# Substitutions in a minibinder against ADP-ribose diphosphatase

The target is ADP-ribose diphosphatase from Actinomycetes.

Target sequence: MPNVTEESNLKWTLKSERPEPAGYLTVRCRTYVQPDGRESDWDILVGPRMVAVVALTEDGQGILVRQYRPGPGTVLAELPGGLVADGEEVAAGAARELLEETGYEAGSLQIVATTYLASFATHVRYAALARE

Starting binder sequence: SEEDEEELVGLKDLLLAFLMSLGFGVDDEEFEENAREVLRKIFKFFEEDVENIEEDVEEVMERFYEERRKRRKKLSQ

The two are predicted to dock like this:
């Protein structure tokens, strides 16, 4: 059970909702042919590489960031991270996002895992380990 | 960002957040073994005492499944 009060300075207020997207998500329809010859159309979310950083301070404390997430509609405590720019190495992007979001500078950092955002998304997500 | 707030946590809470970030709806034994292996690597990277590693991995995994069970129960309402 979380505490009896949420941090109101982090929460967002839903003002309105409409069916037309703002356009910053890229969705493309792909037609696939299955091994038995059947065809199906899939809406695919197309997006960049992403990184999340598992970071431990020199004195052994882990670093999370609490922020409002508009999809779930709540404040979540999550790993620091973000998008990896085209042409940027994943490890460099991880170190940059960690520094930008938390002020911590990685003394060592390595990529330890990859996953996909979802079965209908092209985003590759990397997990990095970092310590000061 | 200006909207964000840092939170300092213990290693096990950090690793719980890591597992929660990996994938939604994956619920097979291959995921479990891979997650344990990755957790072992993470504990070793942070110089965790070898004697405690397996106990700590299982504690994090148990907490992970409890949290997923709570979320699935809410969705089924």
């Amino acid at each position: 059970m979380p505490n009896v009060t949420e941090e109101s300075n982090l929460k967002w207020t839903l003002k309105s909702e409409r069916p037309e997207p703002a356009g910053y998500l890229t969705v493309r329809c792909r037609t696939y042919v299955q091994p038995d010859g059947r065809e199906s159309d899939w809406d695919i979310l197309v997006g960049p590489r992403m990184v999340a950083v598992v970071a431990l301070t020199e004195d052994g404390q882990g670093i999370l960031v609490r922020q409002y997430r508009p999809g779930p509609g709540t404040v979540l405590a999550e790993l620091p991270g973000g998008l990896v720019a085209d042409g940027e190495e994943v490890a460099a992007g991880a170190a940059r996002e960690l520094l930008e979001e938390t002020g911590y500078e990685a003394g060592s950092l390595q990529i330890v895992a990859t996953t996909y955002l979802a079965s209908f998304a092209t985003h590759v997500r990397y997990a990095a380990l970092a310590r000061e | 960002s200006e909207e964000d707030e840092e939170e300092l946590v213990g290693l096990k809470d950090l690793l719980l957040a890591f597992l929660m970030s990996l994938g939604f709806g994956v619920d097979d034994e291959e995921f479990e073994e891979n997650a344990r292996e990755v957790l072992r690597k993470i504990f070793k990277f942070f110089e965790e005492d070898v004697e405690n590693i397996e106990e700590d991995v299982e504690e994090v995994m148990e907490r992970f499944y409890e949290e997923r069970r709570k979320r699935r129960k809410k969705l089924s309402q």

Every structure and every effect on binding described here is computed rather than measured.

## 1. Mutant 1

The binder receives alanine in place of Glu5, lysine in place of Leu14, leucine in place of Ala17 and arginine in place of Phe18, and is a far poorer predicted binder. It cannot be placed reliably on the target. Leu14 and Phe18, in the binder's first helix, originally both rest on target Val54, so charge probably disrupts a hydrophobic contact.

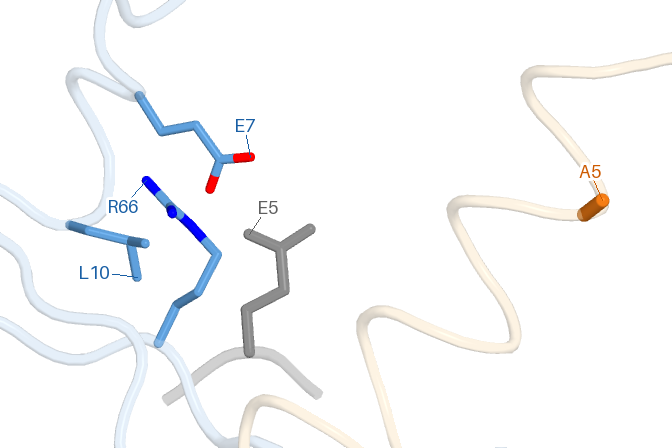
Alanine (orange) in place of Glu5 (gray) near target Glu7, Leu10 and Arg66 (blue), with the mutant laid onto the starting pose. Throughout, dashed lines are the polar contacts of just the one model drawn; the discussion ignores those that don't recur across predictions.

## 2. Mutant 2

Leucine in place of Val9, methionine in place of Ala17, valine in place of Phe18 and threonine in place of Phe45 are predicted to impair binding severely. No dependable pose emerges. The loss of aromatic rings may be responsible: Phe18 normally covers target Val54, Leu79 and Ala127, while Phe45, in the second helix, covers target Gln110 and Leu129 to Arg131.

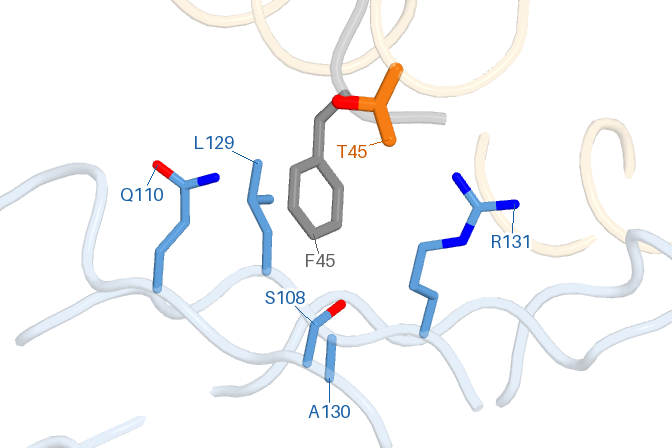
Threonine in place of Phe45, overlaid on the starting pose near target Gln110, Leu129 and Arg131.

## 3. Mutant 3

With threonine in place of Glu7, leucine in place of Phe18 and proline in place of Ile42, predicted binding is essentially unchanged. Thr7, in the binder's strand, keeps the backbone hydrogen bond to target Leu64, and Pro42 still meets target Leu129. Leu18 loses target Ala127 but holds Val54 and Leu79, suggesting that a sizeable aliphatic group can stand in for the ring.

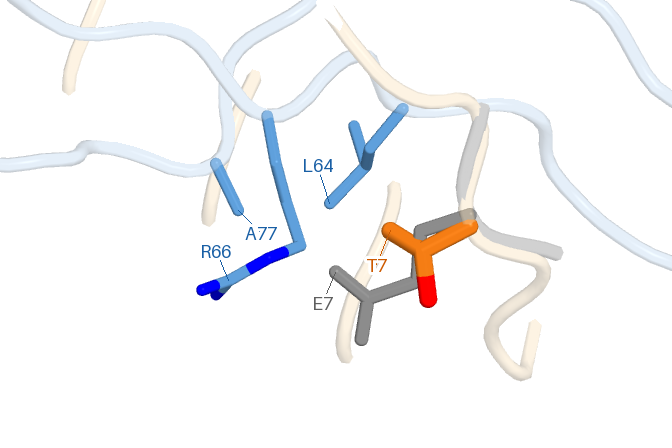
Threonine in place of Glu7, with target Leu64, Arg66 and Ala77.

## 4. Mutant 4

Proline in place of Glu5, glycine in place of Glu7, methionine in place of Leu22 and tyrosine in place of Glu47 give a comparable predicted binder. Position 5 loses its backbone bond to target Arg66, and position 47 its salt bridge to target Arg131. Met22 settles against target Thr115, Arg125 and Ala127, which may compensate.

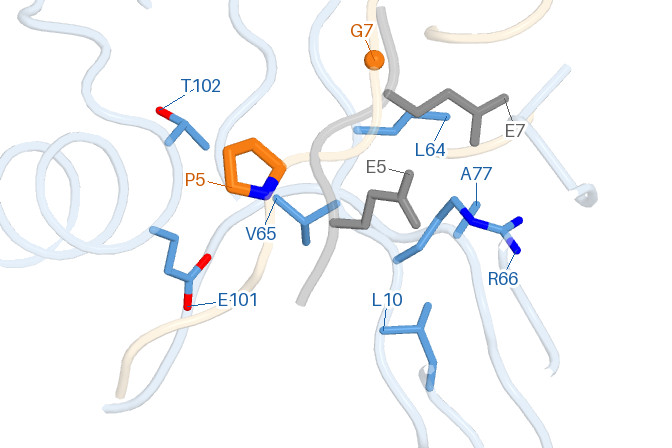
Proline in place of Glu5 and glycine in place of Glu7, with target Leu64, Val65 and Arg66.

## 5. Mutant 5

Alanine in place of Glu5, tryptophan in place of Phe45 and aspartate in place of Glu47 leave predicted binding about level. Ala5 preserves the backbone bond to target Arg66, and Trp45 reproduces the contacts of phenylalanine. The salt bridge to target Arg131 disappears again and seems dispensable.

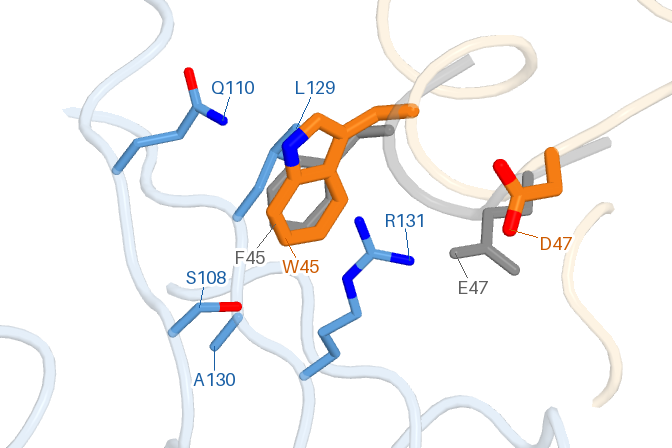
Tryptophan in place of Phe45 and aspartate in place of Glu47, with target Gln110, Leu129 and Arg131.

## 6. Mutant 6

Aspartate in place of both Glu6 and Glu7, with valine in place of Phe18, is predicted to impair binding. The pose is too uncertain to assign contacts. Valine may be too short to fill the space by target Val54 and Leu79, although the shortened strand residues could also contribute.

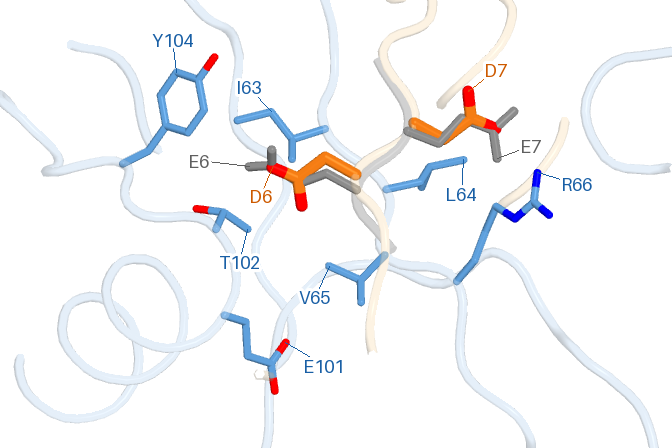
Aspartate in place of Glu6 and Glu7, with target Leu64, Arg66 and Thr102.

## 7. Mutant 7

Carrying aspartate in place of Glu5, phenylalanine in place of Leu8, arginine in place of Phe18 and lysine in place of Glu47, this mutant is a poorer predicted binder. Phe8 additionally reaches target Thr57, but Arg18 gives up target Val54 and Ala127, and Lys47 cannot pair with target Arg131. Charge on the hydrophobic patch is a plausible cause.

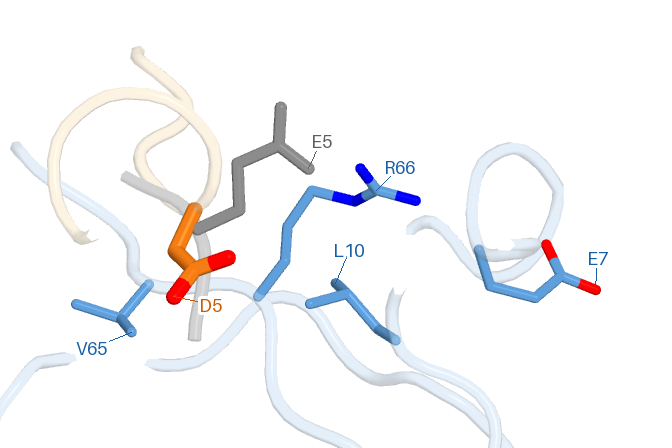
Aspartate in place of Glu5, with target Glu7, Leu10 and Arg66.

## 8. Mutant 8

Threonine in place of Val9, tyrosine in place of Leu11 and valine in place of Phe45 make a much poorer predicted binder. No trustworthy complex forms in the model. Threonine adds polarity where Val9 lies against target Gly62 and Leu64, and valine probably cannot span the surface that Phe45 covers.

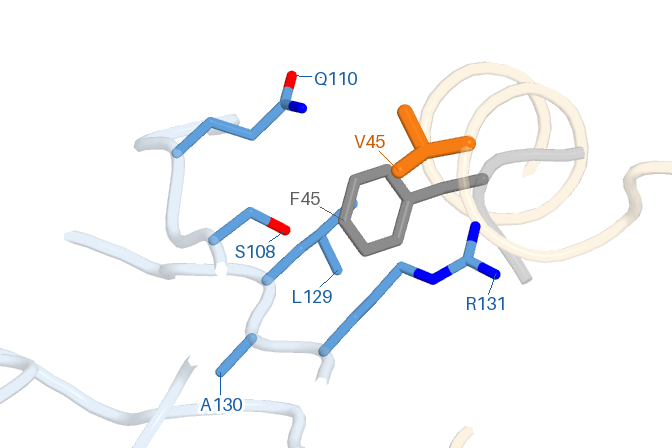
Valine in place of Phe45, with target Gln110, Leu129 and Arg131.

## 9. Mutant 9

Proline in place of Ala17 and methionine in place of both Ile42 and Glu47 are predicted to impair binding. Met42 gains target Val54, but position 17 leaves target Leu64, the salt bridge at position 47 goes, and Phe45 loses target Gln110. Proline, which lacks a backbone amide hydrogen, may also distort the first helix.

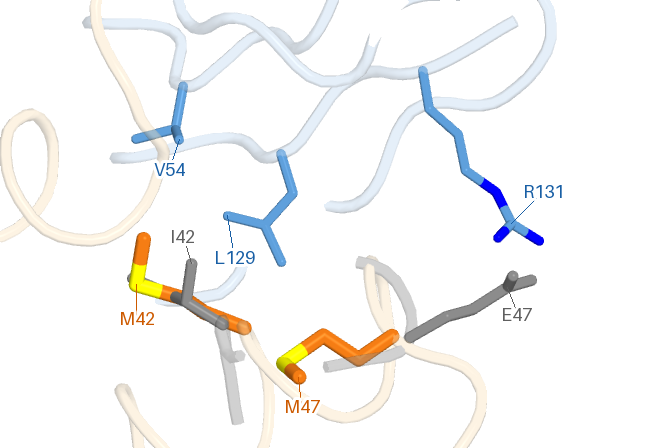
Methionine in place of Ile42 and Glu47, with target Val54, Leu129 and Arg131.

## 10. Mutant 10

Phenylalanine in place of Glu6, tyrosine in place of Leu14, valine in place of Phe18 and tryptophan in place of Ile42 are predicted to impair binding greatly. The binder's placement is unresolved. Enlarging residue 14 while shrinking residue 18 may spoil the fit around target Val54, though neither change is isolated.

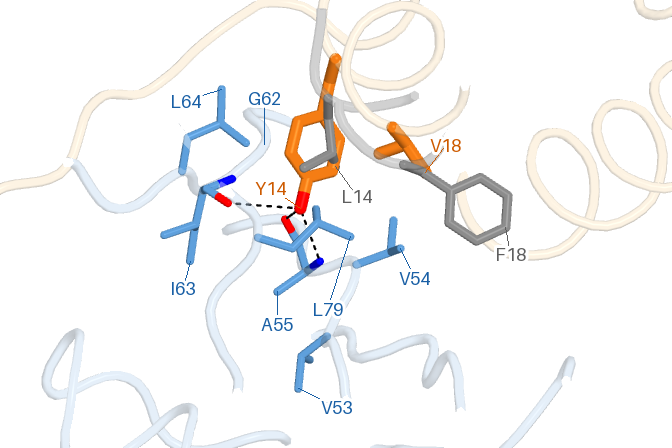
Tyrosine in place of Leu14 and valine in place of Phe18, with target Val54, Gly62 and Leu79.

## 11. Mutant 11

With aspartate in place of Glu6, leucine in place of Glu7 and phenylalanine in place of Leu14, the design is a far poorer predicted binder. It too lacks a reliable pose. Phe18 is intact here, which hints that the space for Leu14, by target Val54 and Gly62, does not readily admit a ring.

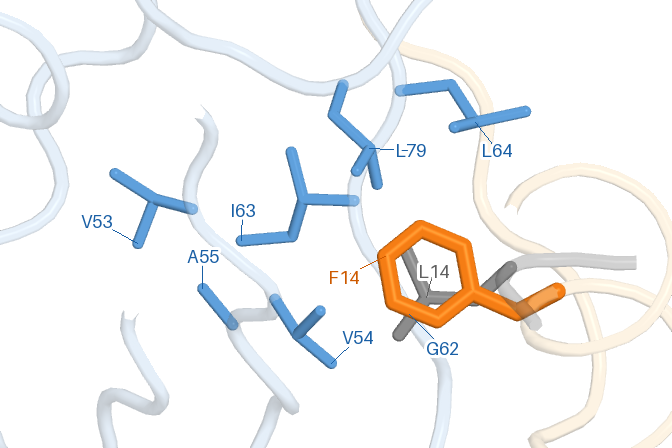
Phenylalanine in place of Leu14, with target Val54, Gly62 and Leu64.

## 12. Mutant 12

Valine in place of Asp4, isoleucine in place of Glu7 and glutamine in place of Ser21 are predicted to improve binding, and this mutant succeeds the starting design as the running best. Val4 retains target Val65 and Gln67, while Ile7 adds packing against target Leu64. Both are β-branched, a shape that suits strands. Gln21 reaches target Glu78 and Leu79 and hydrogen-bonds to the latter's backbone. Strand and helix may both contribute.

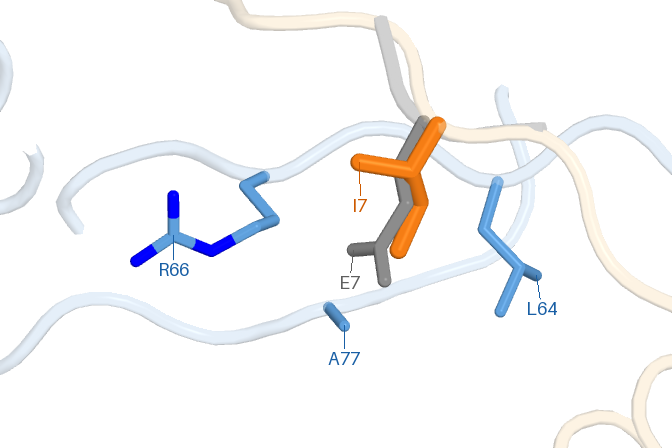
Isoleucine in place of Glu7, with target Leu64, Arg66 and Ala77.

## 13. Mutant 13

Glycine in place of both Glu2 and Ile7, serine in place of Val4 and glutamate in place of Gln21 yield a poorer predicted binder than the running best. The smaller strand residues shed packing along target Leu64 to Gln67. Glu21 keeps the hydrogen bonds of glutamine but brings a negative charge close to target Glu78, which probably repels it.

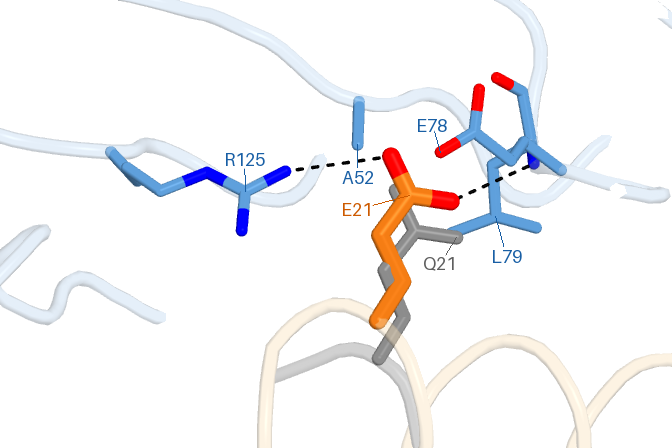
Glutamate in place of Gln21, with target Glu78, Leu79 and Arg125.

## 14. Mutant 14

Glutamate in place of Val4, proline in place of Glu5 and phenylalanine in place of Tyr65 make little difference to predicted binding. Glu4 has no lasting contact, while Pro5 trades a salt bridge with target Arg66 for packing on Val65 and Arg66, perhaps offsetting that loss. Binder residue 65, in the third helix, stays outside the interface.

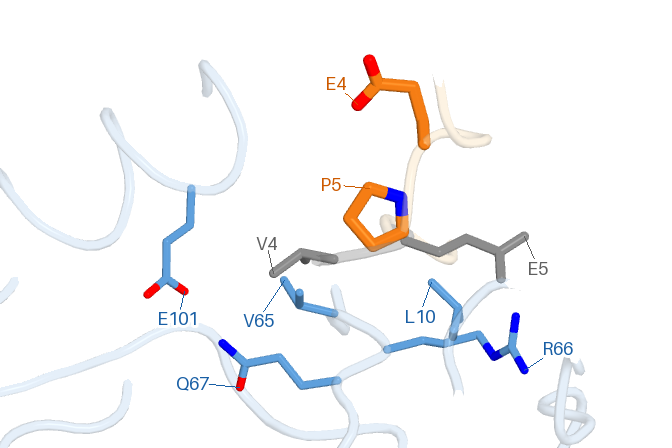
Glutamate in place of Val4 and proline in place of Glu5, with target Val65, Arg66 and Gln67.

## 15. Mutant 15

Lysine in place of Glu3, glutamine in place of Glu5, valine in place of Gln21 and tyrosine in place of Phe46 are predicted to impair binding. Val21 touches target Ala52 and Leu79 but forfeits the hydrogen bonds to Leu79 and Arg125. Tyr46 bonds to the backbone of target Val54 and Ala130, yet loses packing on Ala130 and Arg131. Either exchange could explain the decline.

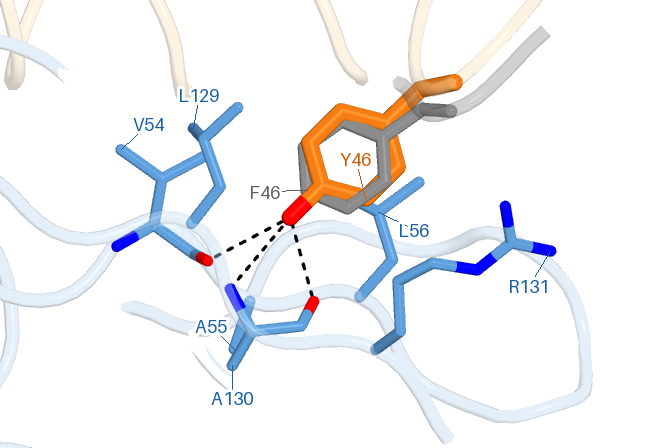
Tyrosine in place of Phe46, with target Val54, Leu56, Leu129 and Ala130.

## 16. Mutant 16

Asparagine in place of Glu2, alanine in place of Glu3 and valine in place of Leu16 give a better predicted binder, which becomes the running best. Asn2 now lies against target Trp12 and Ala3 against target Leu10, nonpolar neighbors that may prefer uncharged partners. Val16 makes no stable contact. Elsewhere, binder Val38 and Lys41 gain target Val112, so the benefit may be partly indirect.

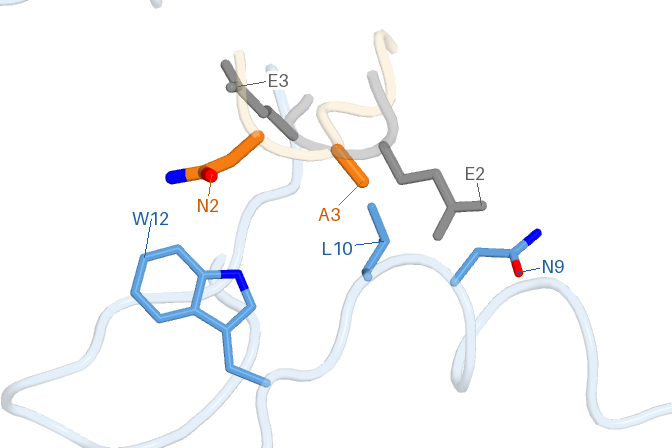
Asparagine in place of Glu2 and alanine in place of Glu3, with target Asn9, Leu10 and Trp12.

## 17. Mutant 17

Leucine in place of Glu5, glycine in place of Leu8, valine in place of Ala17 and phenylalanine in place of Leu22 are predicted to improve binding, and all pass into the running best. Whereas Leu22 meets only target Ala127, Phe22 also spreads over Ala52, Thr115, Arg125 and Tyr126. Val17 keeps target Leu64 and adds Glu78.

The binder's strand also shifts register. Val4, Glu6 and Gly8 now form backbone bonds with target Arg66, Leu64 and Gly62, respectively, and Leu5 rests on target Thr102, while Asn2 leaves target Trp12. The broader helix packing and the new pairing are both plausible sources of the gain.

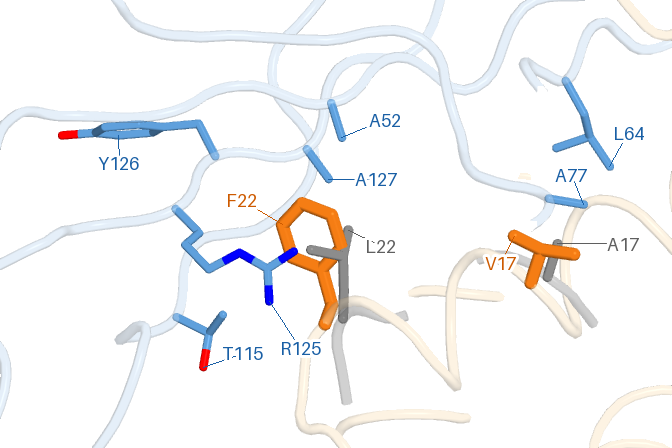
Phenylalanine in place of Leu22 and valine in place of Ala17, with target Ala52, Leu64, Thr115 and Arg125 to Ala127.

## 18. Mutant 18

Glutamine in place of Phe24 and proline in place of both Val26 and Glu29 leave predicted binding much the same, so the running best stands. These loop positions are peripheral, which probably explains the result: Gln24 only grazes target Thr115, and neither proline engages the target.

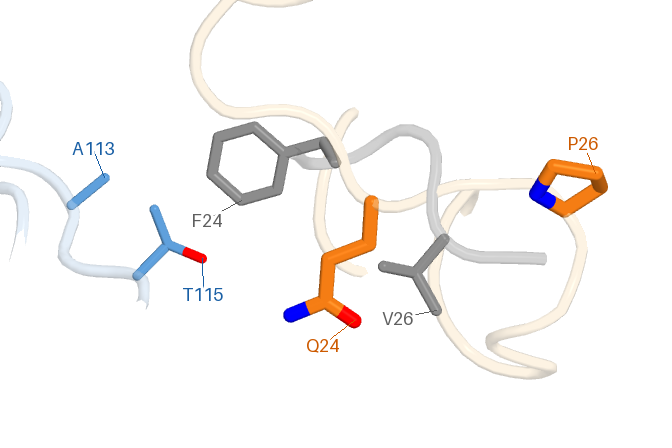
Glutamine in place of Phe24 and proline in place of Val26, with target Ala113 and Thr115.

## Final design and what the predictions favor

The overall best is mutant 17, a far better predicted binder than the starting design. It combines its own substitutions with those of mutants 12 and 16.

Final binder sequence: SNAVLEIGVGLKDLLVVFLMQFGFGVDDEEFEENAREVLRKIFKFFEEDVENIEEDVEEVMERFYEERRKRRKKLSQ

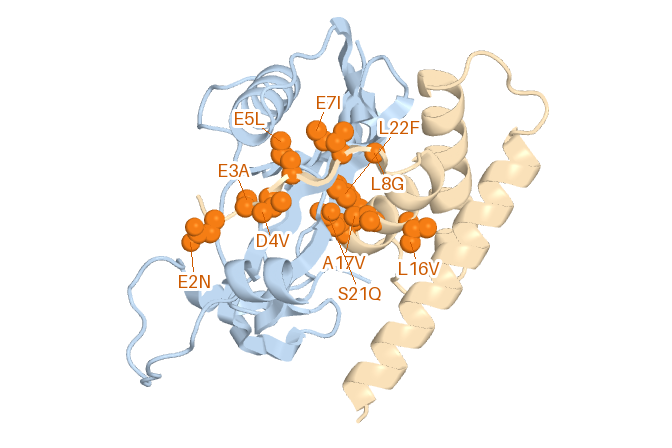
The final complex, with the target pale blue, the binder pale orange and side chains that differ from the start as orange spheres.

The predictions favor a binder strand paired with target Gly62 to Arg66, alongside two helices that cover the hydrophobic face of the target's strands. Because substitutions always come in groups, preferences at single positions are inferences. The pairing runs through the backbone of binder Val4, Glu6, Gly8 and Val9, and several strand side chains can vary, although the gains accompany a less acidic N-terminal segment.

In the binder's first helix, the favored side chains are leucine at 14, a compact hydrophobic residue at 17, phenylalanine or leucine at 18, a neutral hydrogen-bonding glutamine at 21 and an aromatic ring at 22. In the second, they are nonpolar residues at 38 and 42, a large aromatic at 45 and phenylalanine at 46. The predictions argue against charge at 14 or 18, rings at 14, short branched residues at 18 or 45, proline at 17, and glutamate or valine at 21. Val9 is also best retained, though it is only ever replaced together with Phe45.